Mutating a nanobody against an SCP2 domain-containing protein

The starting design is a 114-residue nanobody that sits across helices and loops of its target, an SCP2 domain-containing protein from Actinomycetes.

Starting nanobody: QVQLVESGGGLVQAGGSLRLSCAASGSTSSINYMGWYRQAPGKQRELVAAINSGGSIYYADSVKGRFTLSRDNAKNTVYLQMNSLKPEDTAVYYCNVNGNYAYWGQGTQVTVSS

Target: MTERFEAGSEQWMSALREVVEETLKGVDVTGVQVAFYEEYLNPPAHLLAHGETTLTWHVEIGEKAVAIGPGRVADPTFWIEADYEGVLRLVRALSTDPALPEIVRDLETKGRLRSFGDRSKLPPRIAAALVTMHDEIAKRTK

Computed backbone of the complex, before any changes:
Amino acid sequence: MTERFEAGSEQWMSALREVVEETLKGVDVTGVQVAFYEEYLNPPAHLLAHGETTLTWHVEIGEKAVAIGPGRVADPTFWIEADYEGVLRLVRALSTDPALPEIVRDLETKGRLRSFGDRSKLPPRIAAALVTMHDEIAKRTK
Amino acid sequence: QVQLVESGGGLVQAGGSLRLSCAASGSTSSINYMGWYRQAPGKQRELVAAINSGGSIYYADSVKGRFTLSRDNAKNTVYLQMNSLKPEDTAVYYCNVNGNYAYWGQGTQVTVSS
């Protein structure tokens, strides 16, 4: 059984770091330069760091290092902006959930989820790793 | 929305061949990645082969040299030619396409008997 954490909590962020590191262990990152962030609007106040108005985290994947941390990253490959309550429906769902396409469509048409950047440059092995990361963190999200 | 139509699974003797296809339709202009995963009983779903918009192709080591992925851009269709099939290739095979988000097919059973 995998313990589950509130999305955006310190414990959840620690779980995310573990997921990213574990997933990339077996992945060839030679020549890779990928960065992305997710910014959640209107999160519960207890999830906000002092002085912050959004819950934002980023991942950087490069040949020499992987970094996960708070805030945006400069020059991202892609990023999303989403309402916190709305995005929980995605964060909790496995990528294989048959409801997921409808959840995305609903959030996008209502302006609660917006996607930016260009994923077409991602090596397929990195794109696959991102799907694995999504599914693994979903298993650890309340 | 993207709709996926998979075909080509089935039962085959070891050493045989199968060809899987996956056609994407709908809002396909944002598709960046098309490929195939598989999941055997008791195992995690694993990436088998995939191609990105730029034409870069990945194959898992376990299938390299036996499986060939190809794409027909005009039809937004990807094909997986599976030759020299082994019992270890037995699994449900899932088409996967990515744009901003992943879309998955329903899966097609491939069974390779000795």

All structures and effects here come from computation, not experiment. Numbering is sequential along each chain, with no antibody scheme applied.

The nanobody's CDR1 and CDR2 loops cover the target from Arg119 to Ala127. In CDR3, Asn100 hydrogen-bonds through its backbone to target Arg119, Tyr101 lies against target Val104 and Leu113, and Tyr103 meets target Pro101. The framework also takes part, with Trp104 hydrogen-bonding to target Ser95. This design is the first lead.

Is the Tyr101→Pro variant a stronger or weaker binder than the starting design? Much weaker, by prediction. Tyrosine covers target Val104 and Leu113, whereas the proline variant cannot be placed reliably. Proline may both give up that packing and distort CDR3.

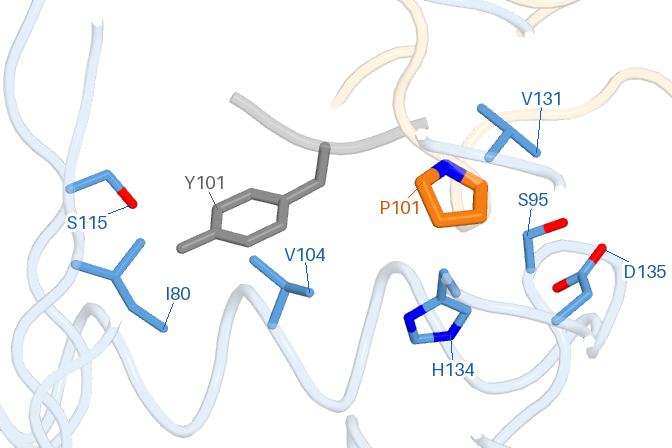
Tyr101→Pro overlaid on the earlier pose, with the old side chain gray, the new one orange and target residues, including Val104 and Ser115, blue. Here and below, any dashes link polar atoms that lie close in one sampled model; the text follows the consensus of the predictions, so the two can differ.

Does Asn32→Tyr + Tyr58→His bring a gain of affinity? Yes, predicted affinity improves greatly, and this becomes the current lead. Binder Asn32 rests against target Arg119 and Ser120, while tyrosine both packs against Arg119 and hydrogen-bonds to it. Binder His58 keeps its predecessor's contacts with target Pro124 and Arg125. A ring bearing a hydroxyl is a natural partner for arginine, but the credit cannot be divided between the mutations.

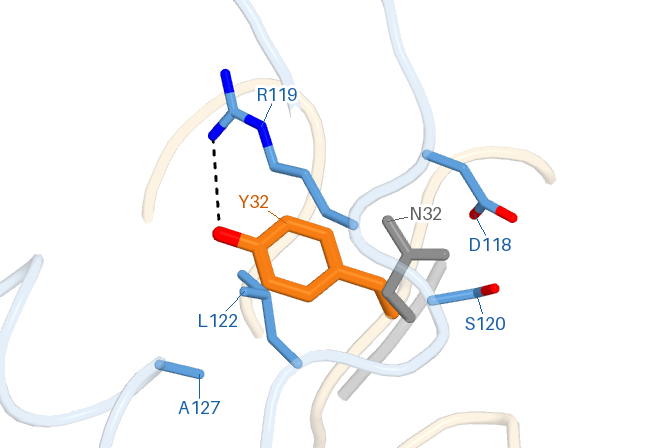
Asn32→Tyr beside target Arg119, Ser120 and Leu122.

Is Ser53→His a help, a hindrance or neither for binding? A predicted hindrance, so serine stays. Both side chains touch target Ser120, leaving the contacts uninformative. The ring may be too bulky beside this target loop.

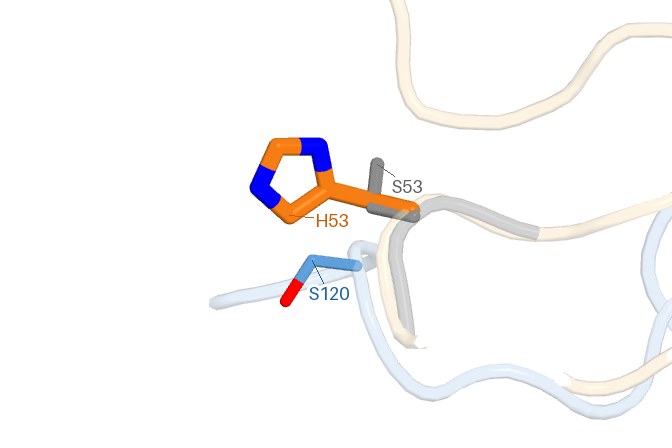
Ser53→His beside target Ser120.

Does Tyr33→Lys + Tyr101→Gly weaken or strengthen the nanobody's grip? It sharply weakens the modelled grip. In the current lead, Tyr33 covers target Pro124, Ala127 and Ala128, and binder Tyr101 meets target Leu100 and Val104. No dependable pose emerges for the variant. Stripping rings from two nonpolar patches is a plausible cause, though either mutation could dominate.

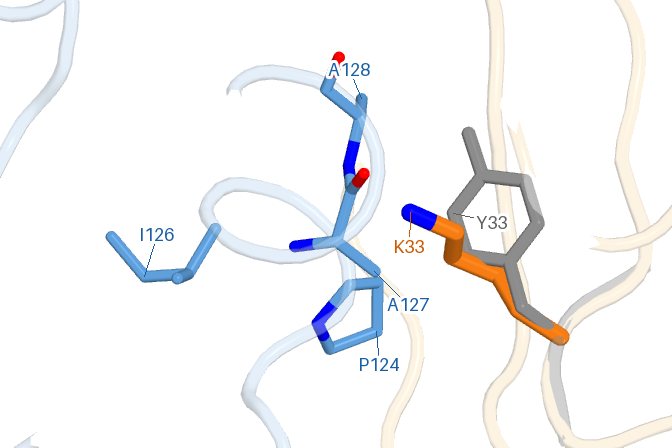
Tyr33→Lys overlaid on the earlier pose, near target Pro124, Ala127 and Ala128.

Does Asn52→Thr bind more strongly or more weakly than the current lead? Far more weakly, the prediction says. Binder Asn52 hydrogen-bonds to the backbone of target Leu122 and touches target Pro124. With threonine, the nanobody's placement becomes uncertain, perhaps because the shorter, branched side chain cannot reach that backbone.

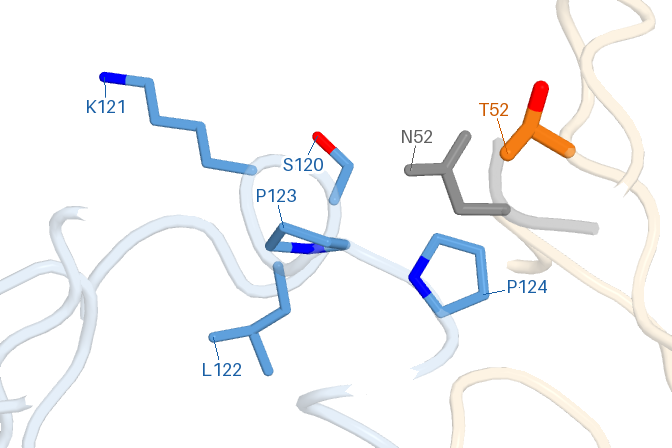
Asn52→Thr near target Leu122, Pro123 and Pro124.

Is Tyr32→Asp + Ser53→Arg a gain-of-affinity pair? No, it greatly reduces predicted affinity. The current lead holds target Arg119 with its Tyr32 and target Ser120 with its Ser53. Aspartate might seem a good match for arginine, but there is no trustworthy pose to support a salt bridge. The lost ring, the added bulk at binder position 53, or both may be responsible.

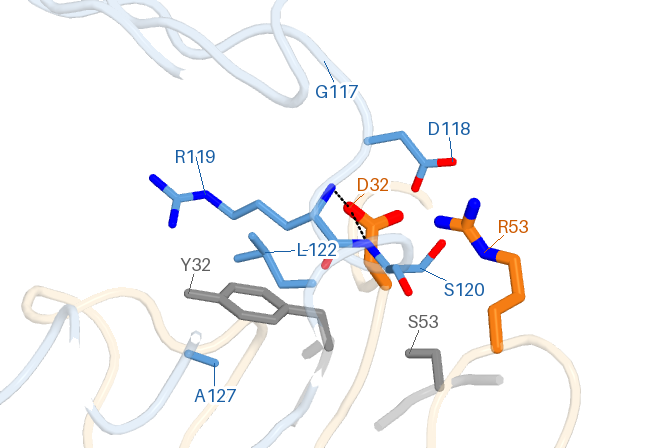
Tyr32→Asp + Ser53→Arg near target Asp118, Arg119 and Ser120.

What is the verdict on Ser53→Thr + Gly99→Thr: help, hindrance or neither? A help to predicted binding, and both join the current lead. Binder position 53 still touches target Ser120, and position 99 still only grazes target Arg119. The visible change is next door, where binder Asn100 gains packing and a hydrogen bond with target Ser115. This suggests that CDR3 settles differently, although the round isolates neither mutation.

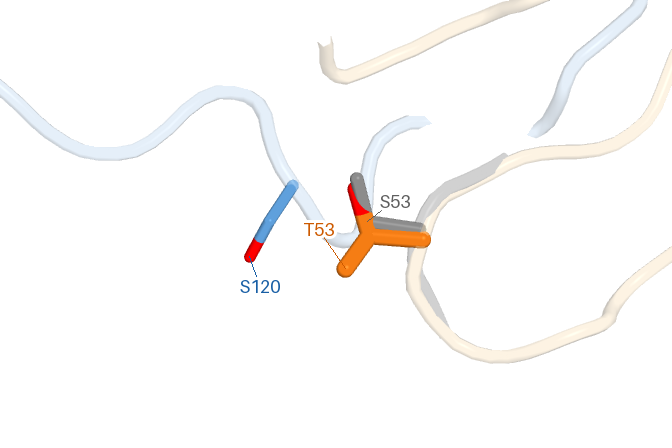
Ser53→Thr beside target Ser120.

Does Tyr101→Gln loosen or tighten the grip on the target? It tightens the computed grip and is carried forward. Tyrosine here contacts target Val104 and Leu113 and hydrogen-bonds to target Glu108 and Ser115. Glutamine lies against target Pro101 and Val104, while binder Asn100 gains a hydrogen bond to target Glu108 and loses its packing against Ser115. The slimmer, more flexible side chain may let CDR3 fit the target helix better.

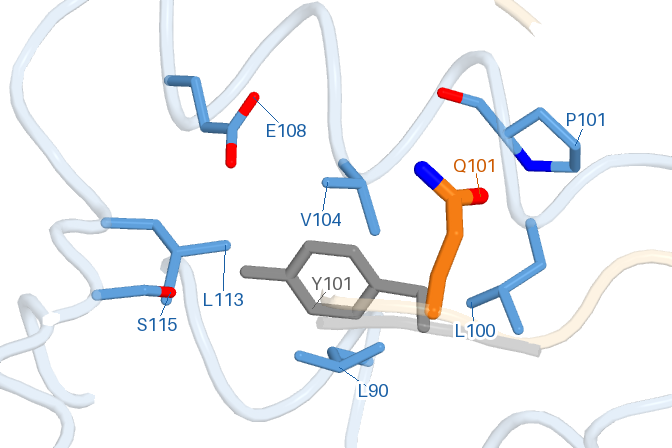
Tyr101→Gln among target Pro101, Val104, Glu108 and Leu113.

Is the Thr53→Ser + Gln101→Tyr variant stronger or weaker than the current lead? Weaker, as modelled. Serine only brushes target Ser120, and although tyrosine keeps glutamine's contacts with target Pro101 and Val104, binder Asn100 loses its bond to target Glu108. That fits the previous round, with the caution that two residues change.

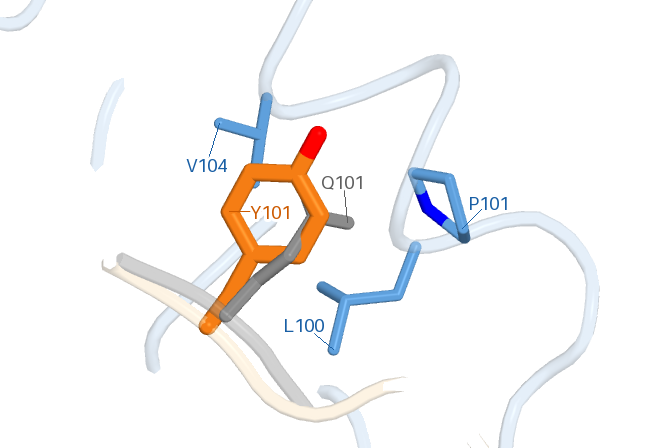
Gln101→Tyr near target Leu100, Pro101 and Val104.

Does Thr99→Gly + Gln101→Tyr raise affinity? No, predicted affinity falls steeply. Binder position 99 trades a faint contact with target Arg119 for one with Val131. Tyrosine keeps target Val104 but leaves target Pro101 for Leu90 and His134, and binder Trp104 loses a hydrogen bond to target Ser95. CDR3 appears to have shifted.

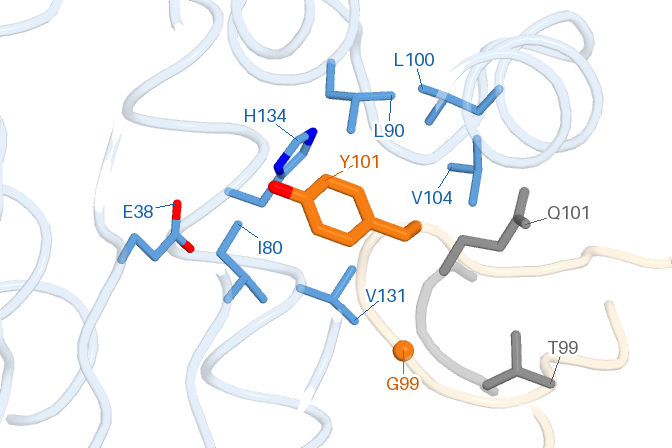
Thr99→Gly + Gln101→Tyr among target Leu90, Val104, Val131 and His134.

Does Thr99→Gly alone help binding, hinder it or do neither? It is a large predicted hindrance. Threonine scarcely reaches target Arg119, and glycine scarcely reaches target Val131. Elsewhere, however, binder Tyr33, Asn100 and Gln101 lose their respective contacts with target Ala128, Glu108 and Val104, although binder Tyr32 gains a hydrogen bond to target Arg119. Threonine probably holds CDR3 in a shape that flexible glycine does not maintain.

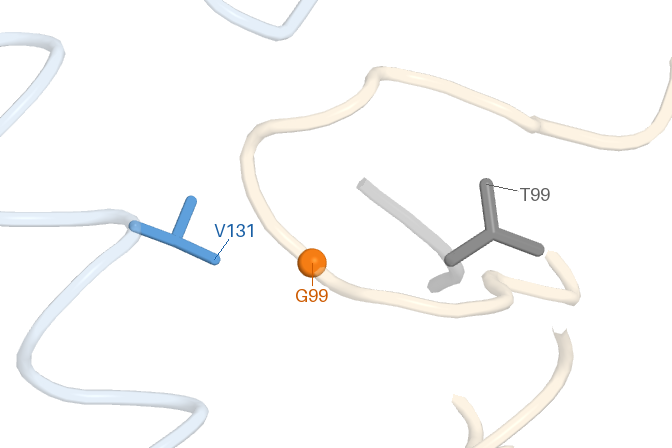
Thr99→Gly near target Val131, with the earlier binder overlaid on the new pose.

Does Gln101→Phe weaken or strengthen the hold on the target? It weakens the predicted hold. Glutamine touches target Pro101 and Val104, but phenylalanine retains only Val104. Since tyrosine also trails glutamine, shape seems to matter more here than hydrophobicity.

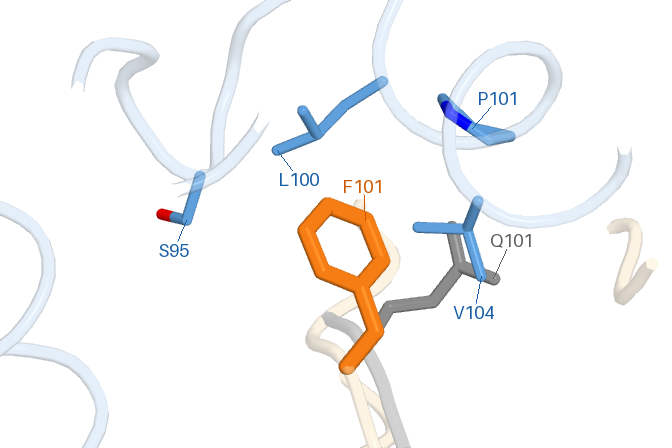
Gln101→Phe near target Leu100, Pro101 and Val104.

Is Thr53→Ser a stronger or weaker binder than the current lead? Neither: it is predicted to be about on par, and threonine stays. Both residues touch target Ser120, and binder His58 picks up target Pro124. Threonine's methyl group looks dispensable, which points to Gly99→Thr as the source of their earlier joint gain.

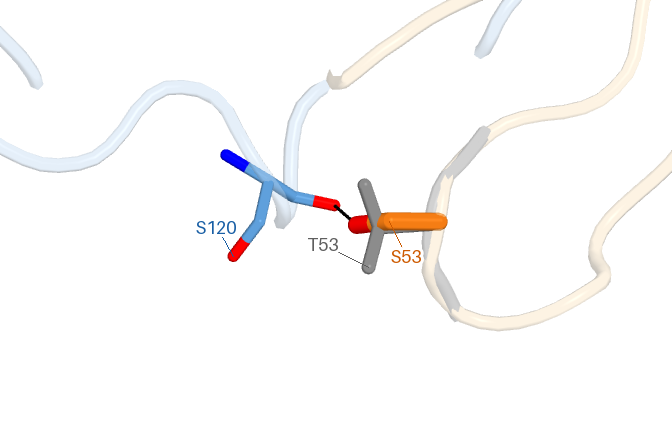
Thr53→Ser beside target Ser120.

Is there affinity to be gained from Thr53→Ser + Thr99→Gly? No, computed affinity drops a long way. The two threonines respectively touch target Ser120 and skim target Arg119, while the variant finds no convincing pose. As serine alone is tolerated and glycine alone is costly, glycine is the likely cause.

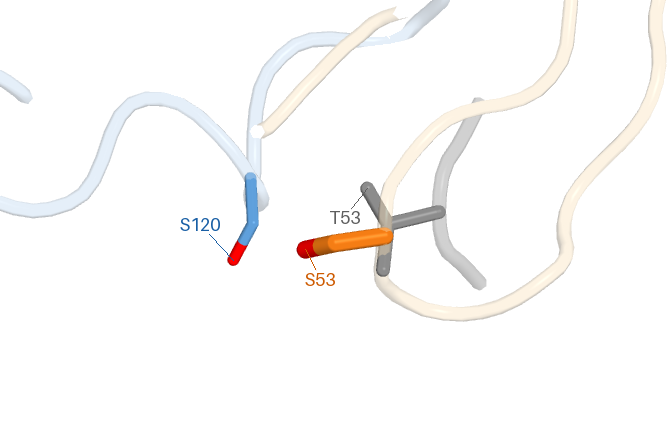
Thr53→Ser, one mutation of the pair, beside target Ser120.

Would you call Tyr32→Phe + Ile57→Trp a help, a hindrance or neither? A major hindrance to modelled binding. Phenylalanine keeps tyrosine's contact with target Arg119 and adds Ser120 and Leu122, while tryptophan, like isoleucine, hardly meets target Pro124. Binder Asn52 gains a hydrogen bond to the backbone of target Ser120, and binder Tyr33 loses target Ala128. These contacts do not explain so large a drop, and neither mutation can be singled out.

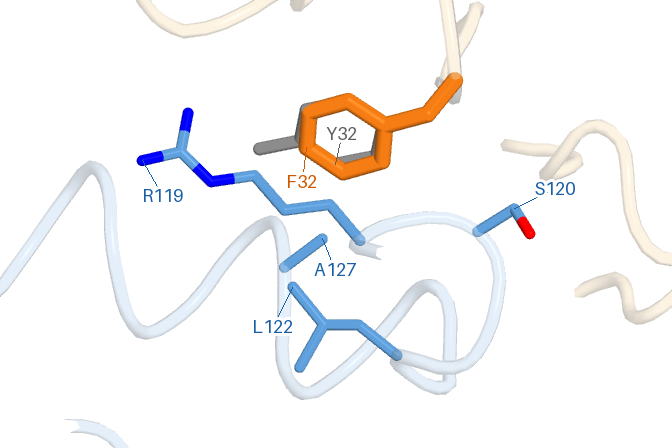
Tyr32→Phe near target Arg119, Ser120 and Leu122.

Does Tyr33→Trp + Tyr103→Ile strengthen or weaken the grip? It is expected to weaken it severely. Binder Tyr33 fits against target Pro124, Ala127 and Ala128, and binder Tyr103 against target Pro101, but the variant has no reliable placement. Tryptophan may crowd the first patch, or isoleucine may cover the second poorly.

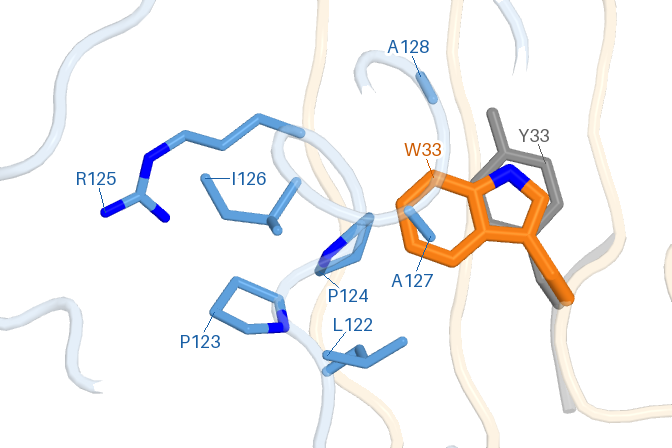
Tyr33→Trp overlaid on the earlier pose, near target Pro124, Ala127 and Ala128.

The best design overall carries Asn32→Tyr + Ser53→Thr + Tyr58→His + Gly99→Thr + Tyr101→Gln. It is predicted to bind far better than the start, and its interface is modelled with confidence.

Final nanobody: QVQLVESGGGLVQAGGSLRLSCAASGSTSSIYYMGWYRQAPGKQRELVAAINTGGSIHYADSVKGRFTLSRDNAKNTVYLQMNSLKPEDTAVYYCNVNTNQAYWGQGTQVTVSS

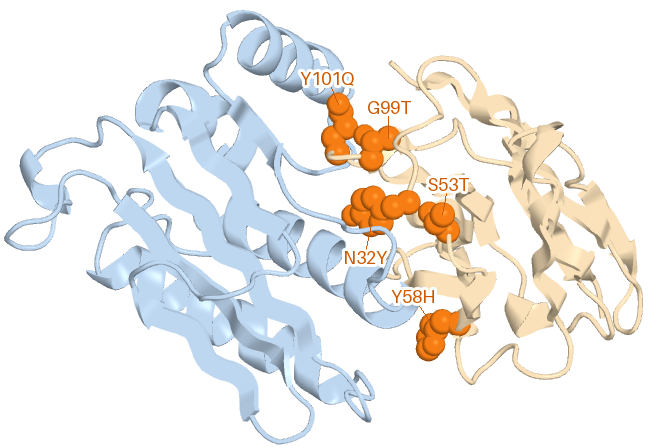
The whole final complex, with the target pale blue, the binder pale orange and the side chains that differ from the start as orange spheres.

The predictions favor a binder that holds two regions of this target. In the first, binder Tyr32 lies against target Arg119, binder Tyr33 covers the nonpolar patch of target Pro124, Ala127 and Ala128, and the amide of binder Asn52 bonds to the backbone of target Leu122. Binder His58 meets target Arg125, and a small hydroxyl residue, serine or threonine, suits binder position 53.

In the second, the predictions favor glutamine over tyrosine or phenylalanine at binder position 101, against target Pro101 and Val104. Around it, binder Asn100 bonds to target Glu108, binder Tyr103 rests on target Pro101, and binder Trp104 engages target Ser95 and Thr96. Binder Thr99 matters despite making little contact, probably by shaping the loop.

On the binder, the predictions argue against glycine at 99, proline at 101, threonine at 52 and histidine at 53. Replacing the tyrosines at 32, 33 or 103 also looks risky, although that evidence comes only from paired mutations.